Designing a nanobody against ribosomal protein L31

How does a small antibody domain hold a surface that mixes oily side chains with flexible, charged ones? This site on 60S ribosomal protein L31 from Basidiomycota poses that problem across helices, strands and loops. Burying nonpolar surface is generally favorable, but a polar group stripped of water needs a new partner.

The target sequence is: MAPTPKQGSKKRVRTALKDVVTREYTVHLQKFVRDKQFKKRTPTAIKGIILFAQRHMGTKDVRIDPKLNEAVWAKGVRYPPRRIRIRLERKRNDDEDAKEKLYTYATHVAGITNFHGLENEVIDAE

The starting nanobody, or binder, is: EVQLVESGGGLVQPGGSLRLSCAASGGSSRGAQYGWFRQAPGKEREFVAAIFVDYGSPAYADSVKGRFTISADNSKNTAYLQMNSLKPEDTAVYYCAKFTLRSNLDWGQGTLVTVSS

A model of the two together, with the target as the first chain:
């Protein structure tokens, strides 16, 4: 009796494998701050990075690396960078009763002087 | 509603030290960042330092880096600014602010720091 014939197309579920992913983005901070008072621009830029990461990585819990925080604040409250390159790593919160099973860690990609032509990309081992 | 009370200001000699405190009441702690700002007479309010409460991610203005240290105690809902090697140029009213994901900036009333011989 052969009760389980195998089909040519197979459901692929990789949710556990896709929990941990790393992506790089150029974030256009000017879009978040253009309507804000100068004295509120840099905090708004930080909030924009967090909201961007929540949207693009699908986590509520977003953590900002010290170097990224410093890069955004580098010119004070009025002049956040117009664009910034960041690396977003989604990681597991896999012990205890964590309300959020995943979080995203955001780091600064330093040394970028020319943002022209940089694309968003998924960074995997390869 | 968040209330912020700064304290610790005063008169100090050049080269001296002060520690400012910012006690917050109310407001969410998640994703919160404290900031210290200062305003000298006739000047605009300028950034001094900021830190994320949850993971201690600091940032400093170049003019104070190496001399000032920001910290936060989440259990006391308080941020601190340790100011060492003070200069006359550091004379200003120092303001604390708390930033959250949901709300705009909230400011304290300020505490005066005077550095003078």
């Amino acid at each position: 009796m052969a009760p389980t014939p195998k089909q040519g197309s197979k459901k692929r579920v990789r949710t556990a494998l896709k929990d941990v992913v790393t992506r790089e983005y150029t974030v256009h901070l000017q879009k978040f701050v253009r309507d804000k008072q100068f004295k509120k621009r840099t905090p708004t830029a930080i909030k924009g990075i967090i909201l961007f990461a929540q949207r693009h990585m699908g986590t509520k819990d977003v953590r900002i690396d010290p170097k990224l925080n410093e890069a955004v604040w580098a010119k004070g409250v009025r002049y956040p960078p117009r664009r910034i390159r960041i690396r977003l790593e989604r990681k597991r919160n896999d012990d205890e009763d964590a309300k959020e099973k995943l979080y995203t860690y955001a780091t600064h990609v330093a040394g970028i002087t020319n943002f022209h032509g940089l694309e968003n990309e998924v960074i995997d081992a390869e | 509603e968040v209330q912020l009370v700064e304290s610790g200001g005063g008169l100090v000699q050049p080269g001296g030290s002060l520690r400012l405190s910012c006690a917050a009441s109310g407001g969410s702690s998640r994703g919160a960042q404290y900031g210290w700002f200062r305003q000298a007479p006739g000047k605009e309010r300028e950034f001094v330092a900021a830190i994320f409460v949850d993971y201690g991610s600091p940032a400093y203005a170049d003019s104070v880096k190496g001399r000032f240290t920001i910290s936060a105690d989440n259990s006391k809902n308080t941020a601190y600014l340790q100011m060492n090697s003070l200069k006359p140029e550091d004379t200003a009213v120092y303001y604390c602010a708390k930033f959250t994901l949901r709300s705009n900036l909230d400011w304290g009333q300020g505490t005066l720091v005077t550095v003078s011989s």

Numbering is sequential along each chain. All structures and outcomes are computed, reflecting how a structure prediction model rates each interface. Each candidate is made from and compared with the parent, the best design so far.

What does L105P do in the binder's CDR3 loop, where Leu105 has no steady contact with the target?

Prediction: The candidate ranks worse and is dropped. It cannot be placed reliably on the target. Proline restricts the backbone and lacks an amide hydrogen, so it may distort the loop.

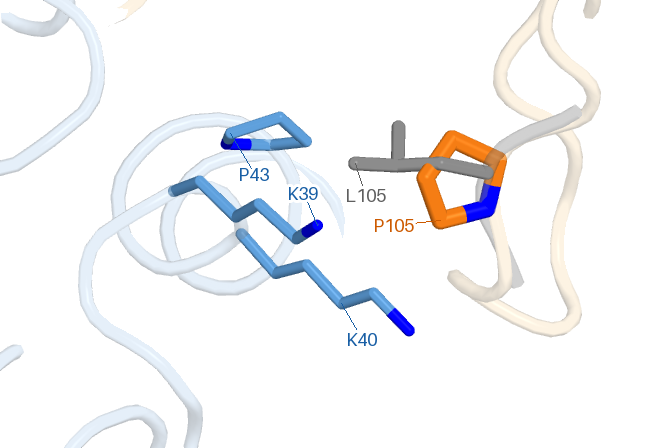
L105P on the parent's pose near target Lys39, Lys40 and Pro43, with the old side chain gray, the new one orange and target residues blue. These views use one predicted model apiece and draw its polar contacts as dashes; the text counts only contacts that most of the models share.

What about A59Y in CDR2, where Ala59 rests against target Asn69, Glu70 and Trp73?

Prediction: The effect is strongly negative, and alanine stays. No dependable binding arrangement emerges. A methyl group fits closely against this helix, probably leaving no room for a ring.

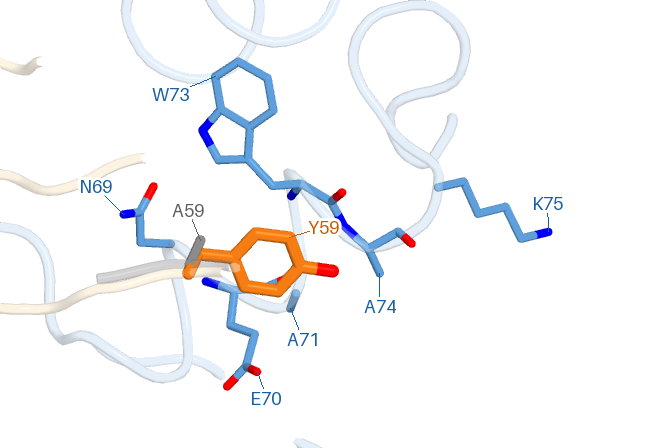
A59Y on the parent's pose beside target Asn69, Glu70 and Trp73.

How do G31Y and N104D fare together? Binder Gly31 in CDR1 has no steady contact, and Asn104 in CDR3 only grazes target Lys40.

Prediction: The pair ranks better and becomes the parent. Tyr31 lies against target Ile50 and hydrogen bonds to Gln54 and the Lys60 backbone, while Asp104 forms a salt bridge with Lys47. Binder Leu101 also settles against Lys47, though binder Glu44 loses its salt bridge to target Arg78. Either substitution, or both, could account for the gain.

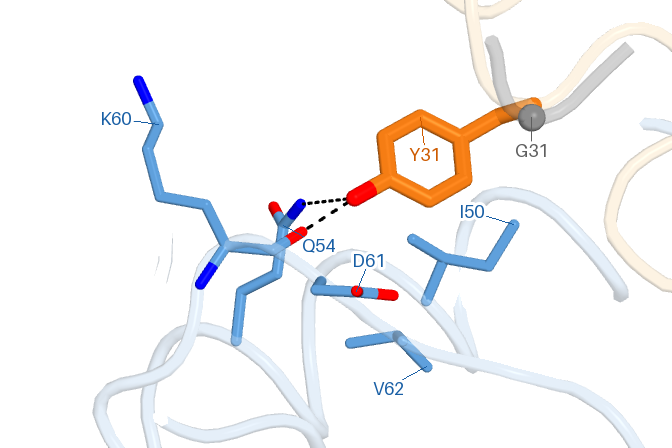
G31Y among target Ile50, Gln54, Lys60, Asp61 and Val62.

What follows from S57G in CDR2? Ser57 hydrogen bonds to the backbone of target Ile64 and touches Pro66.

Prediction: The candidate ranks about level, so the parent stands. The binder sits differently, with Gly57 just brushing Pro66. Because the pose changes, the tie says little about the value of serine's hydrogen bond.

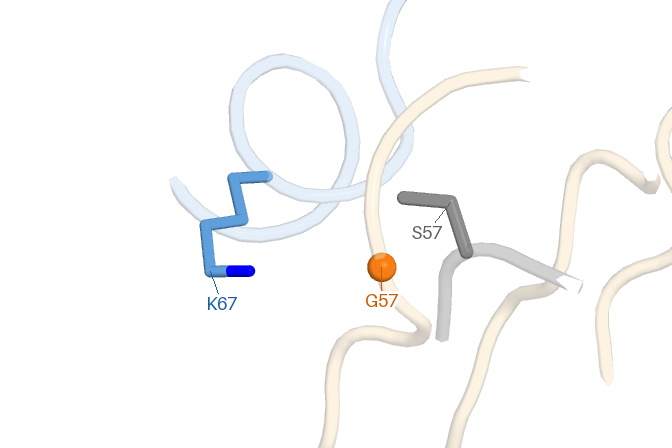
S57G near target Lys67, with the parent overlaid on the new pose.

What happens with Y55N, at a CDR2 tyrosine that leans on target Arg63?

Prediction: The effect is roughly neutral, and tyrosine is kept. The binder takes another pose, in which Asn55 makes only glancing contact with target Tyr105. This does not show that asparagine can do the ring's job at Arg63.

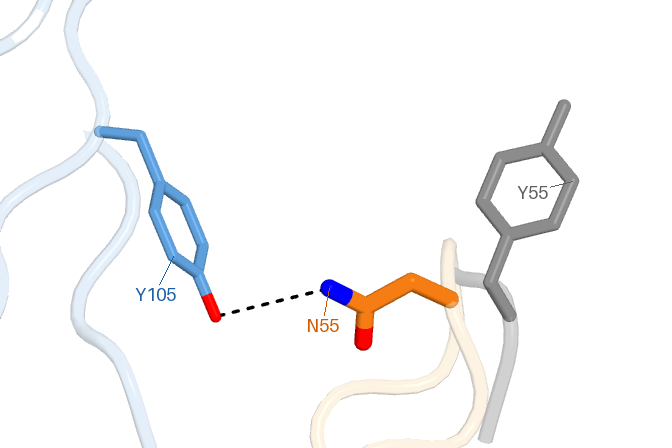
Y55N near target Tyr105, with the parent overlaid on the new pose.

How does Y31F compare? It removes the hydroxyl from binder Tyr31, which contacts target Ile50, Gln54 and the Lys60 backbone.

Prediction: This candidate is expected to be a weaker binder and is set aside. Phe31 touches Ile50 and Val62 but makes neither hydrogen bond. The binder's Glu44 bridge to Arg78 returns, yet apparently cannot make up for the hydroxyl.

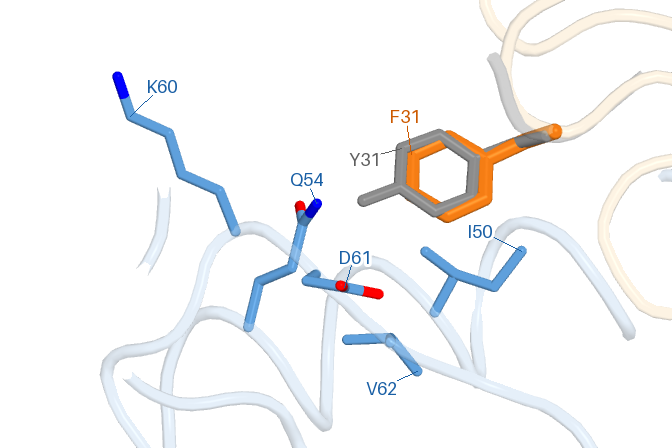
Y31F among target Ile50, Gln54, Lys60 and Val62.

And Y31W, which puts a larger ring system at those same contacts?

Prediction: It is inferior by the score, so Tyr31 remains. Trp31 lies against target Ile50 and Leu51 without bonding to Gln54 or Lys60. Its ring nitrogen can donate a hydrogen bond but is presumably in the wrong place.

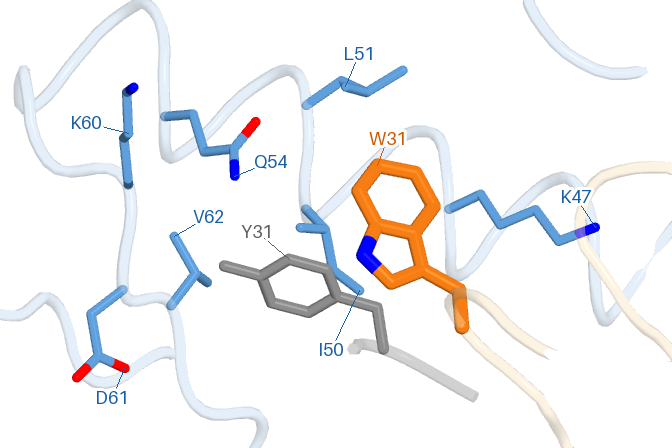
Y31W near target Ile50, Leu51, Gln54 and Lys60.

What does Y31R do, bringing a positive charge to tyrosine's place by target Ile50, Gln54 and Lys60?

Prediction: The effect is negative, and the parent is unchanged. Arg31 meets target Asp61 and forms a salt bridge, giving up tyrosine's partners. That ion pair seems worth less than nonpolar contact and hydrogen bonding combined.

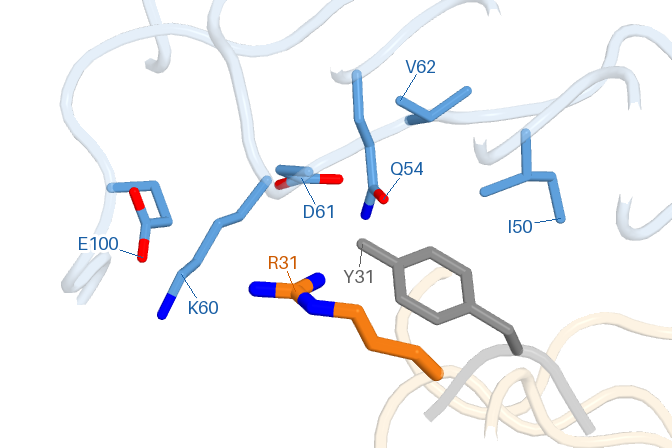
Y31R near target Ile50, Gln54, Lys60 and Asp61.

What comes of Y55D, an acid replacing the binder ring that lies against target Arg63?

Prediction: It ranks far worse and is discarded. Asp55 finds no steady partner, despite the arginine, and the pose shifts. Binder Leu101 gains contact with Ile50, but Tyr31 loses Gln54, Phe52 loses Ile50 and Ala59 loses Glu70. Since similarly sized asparagine ties with the parent, the charge may be responsible, though the contacts do not show how.

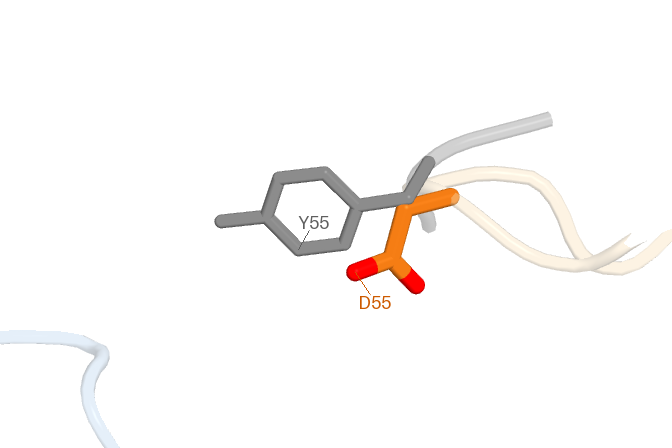
Y55D with the parent overlaid on the new pose and no target residue close enough to draw.

How does Y31S fare, with a short hydroxyl side chain where binder Tyr31 spans target Ile50, Gln54 and Lys60?

Prediction: A weaker binder is expected, and tyrosine stays. Ser31 hydrogen bonds only to the backbone of target Val62. With the other replacements, this suggests that the position needs both a ring and a hydroxyl held at its far end.

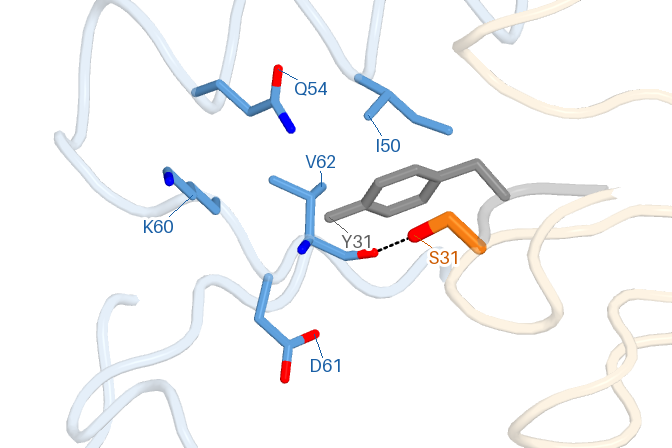
Y31S near target Ile50, Gln54, Lys60 and Val62.

What is the effect of I51L in CDR2, where Ile51 has no steady target contact?

Prediction: The candidate ranks worse and is not kept. Leu51 has no steady contact either. Binder Phe52 loses Ile50, Lys65 loses its salt bridge to Glu70, and Leu101 trades Lys47 for Ile50. Moving the side chain's branch point may alter how the loop is supported.

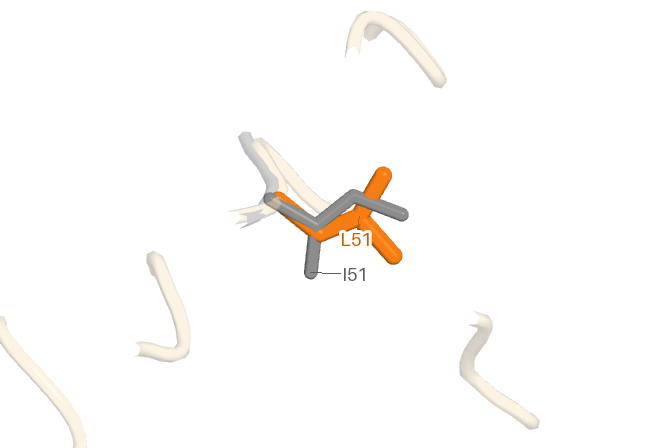
I51L with the parent overlaid on the new pose and no target residue close enough to draw.

What about Q33N with D104V? Binder Gln33 in CDR1 touches target Pro43 and Ile46 and hydrogen bonds to the Pro43 backbone, while Asp104 pairs with Lys47.

Prediction: The pair is far inferior by the score, and neither substitution is kept. The complex has no trustworthy pose. Asparagine may be too short and valine cannot form a salt bridge, but their effects cannot be separated.

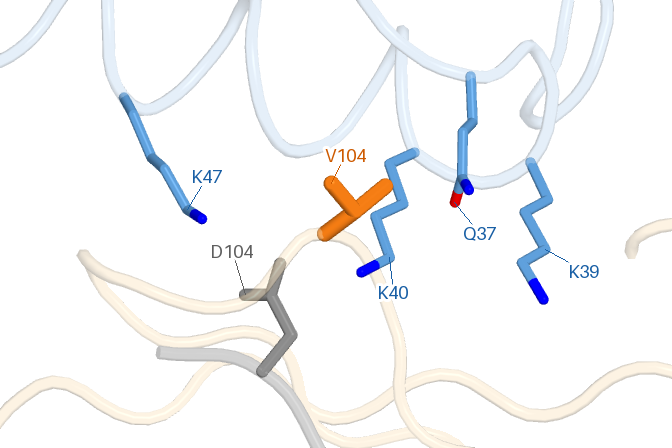
D104V on the parent's pose near target Gln37, Lys39, Lys40 and Lys47.

What does D104G do alone, at the binder aspartate paired with target Lys47?

Prediction: The effect is strongly negative, so aspartate stays. Gly104 scarcely reaches Lys47, and the pose shifts. Binder Tyr31 loses Ile50 and Gln54, and Ala50 loses Trp73. The salt bridge probably helps position the whole binder, although glycine's flexibility could also contribute.

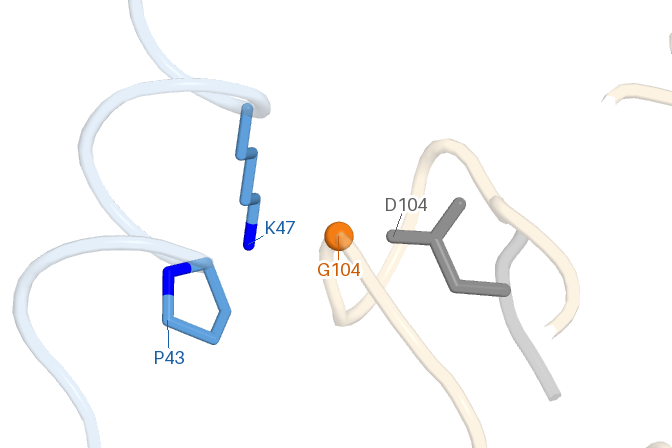
D104G near target Pro43 and Lys47, with the parent overlaid on the new pose.

How does F99W fare in CDR3, where Phe99 sits against target Pro43?

Prediction: The candidate is expected to be a stronger binder and becomes the parent. Trp99 keeps Pro43 and also reaches target Trp73, likely filling space between their helices. Binder Glu44 regains Arg78, Phe52 touches Asn69 and Tyr55 touches Ile64.

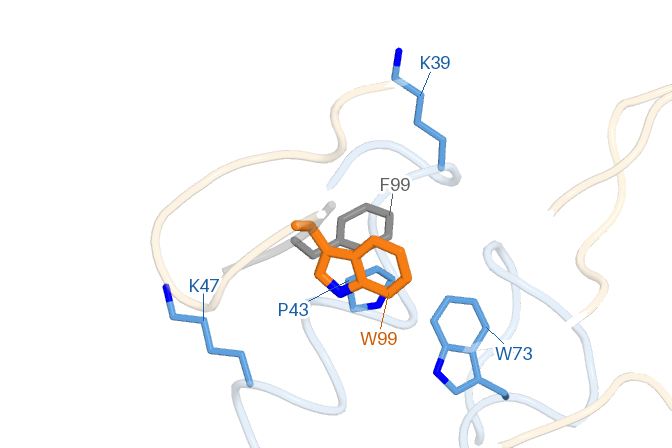
F99W near target Lys39, Pro43, Lys47 and Trp73.

And W99V, at the binder residue now spanning target Pro43 and Trp73?

Prediction: It ranks far worse, and tryptophan is retained. The binder finds no reliable placement. Valine is nonpolar too, but probably too short to span the gap, consistent with a preference for a large ring.

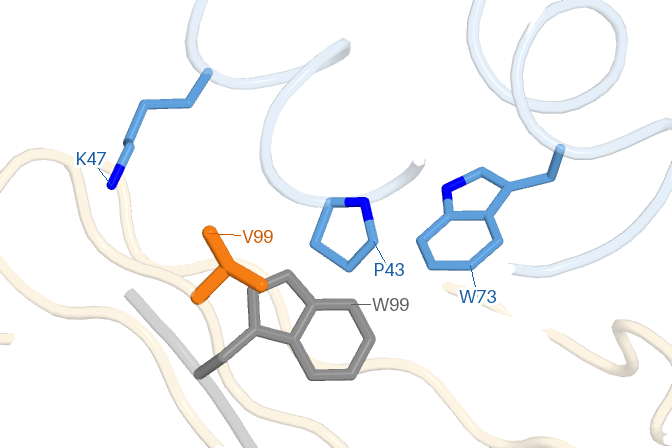
W99V near target Pro43, Lys47 and Trp73.

What does A50T do in CDR2, where binder Ala50 touches target Trp73?

Prediction: The candidate is superior by the score and becomes the parent. Thr50 still touches Trp73. The backbones of binder Thr100 and Ser103 gain hydrogen bonds to target Lys47, while Phe52 loses Asn69. The slightly larger side chain may help seat CDR3, but its own contacts do not explain the gain.

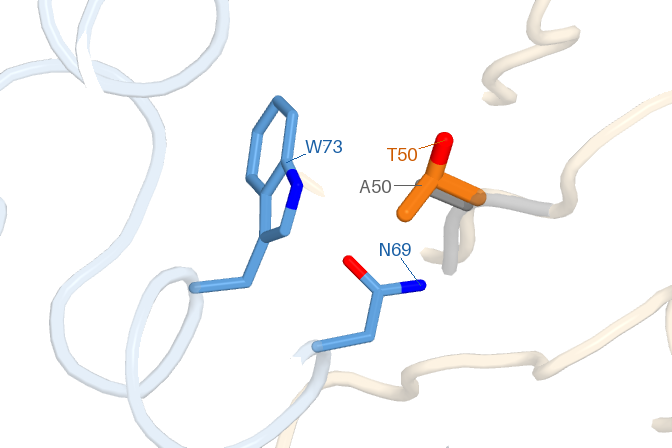
A50T beside target Asn69 and Trp73.

The best design carries G31Y, A50T, F99W and N104D. It ranks far better than the starting nanobody, and its interface is predicted with confidence.

Its sequence is: EVQLVESGGGLVQPGGSLRLSCAASGGSSRYAQYGWFRQAPGKEREFVATIFVDYGSPAYADSVKGRFTISADNSKNTAYLQMNSLKPEDTAVYYCAKWTLRSDLDWGQGTLVTVSS

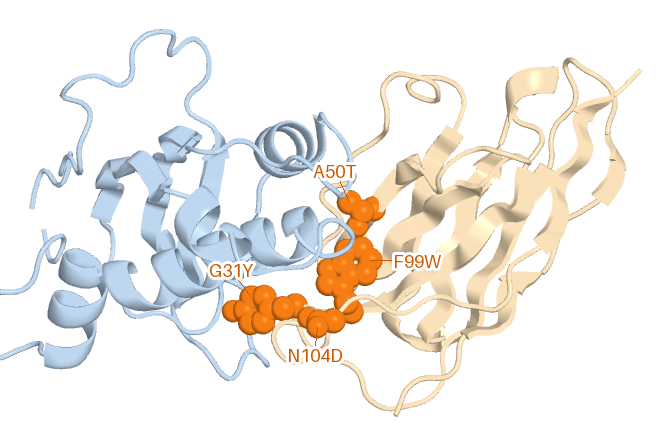
The final complex, with the target pale blue, the binder pale orange and side chains that differ from the start as orange spheres.

What, then, does this target want from a binder? The predictions favor nonpolar contact around target Trp73, supplied by binder Phe37, Phe47, Thr50, Ala59 and Trp99. Position 99 suits a large aromatic that also reaches Pro43, position 50 suits threonine over alanine, and position 59 appears to need a small side chain. Binder Phe52 covers target Ile46, Ile50 and Ile64, with Tyr55 and Ser57 bonding to the Ile64 backbone.

Among polar contacts, they favor tyrosine at binder position 31, its ring on target Ile50 and its hydroxyl available for hydrogen bonding near Gln54 and Lys60. They also favor aspartate at 104, which pairs with target Lys40 and Lys47 in the final model, while binder Lys65 pairs with target Glu70.

The predictions argue against bulk at binder position 59, an acid at 55, a small side chain at 99 and loss of the acid at 104. They also favor leaving binder Ile51 and Leu105 alone, since residues without steady target contact may still shape the loops.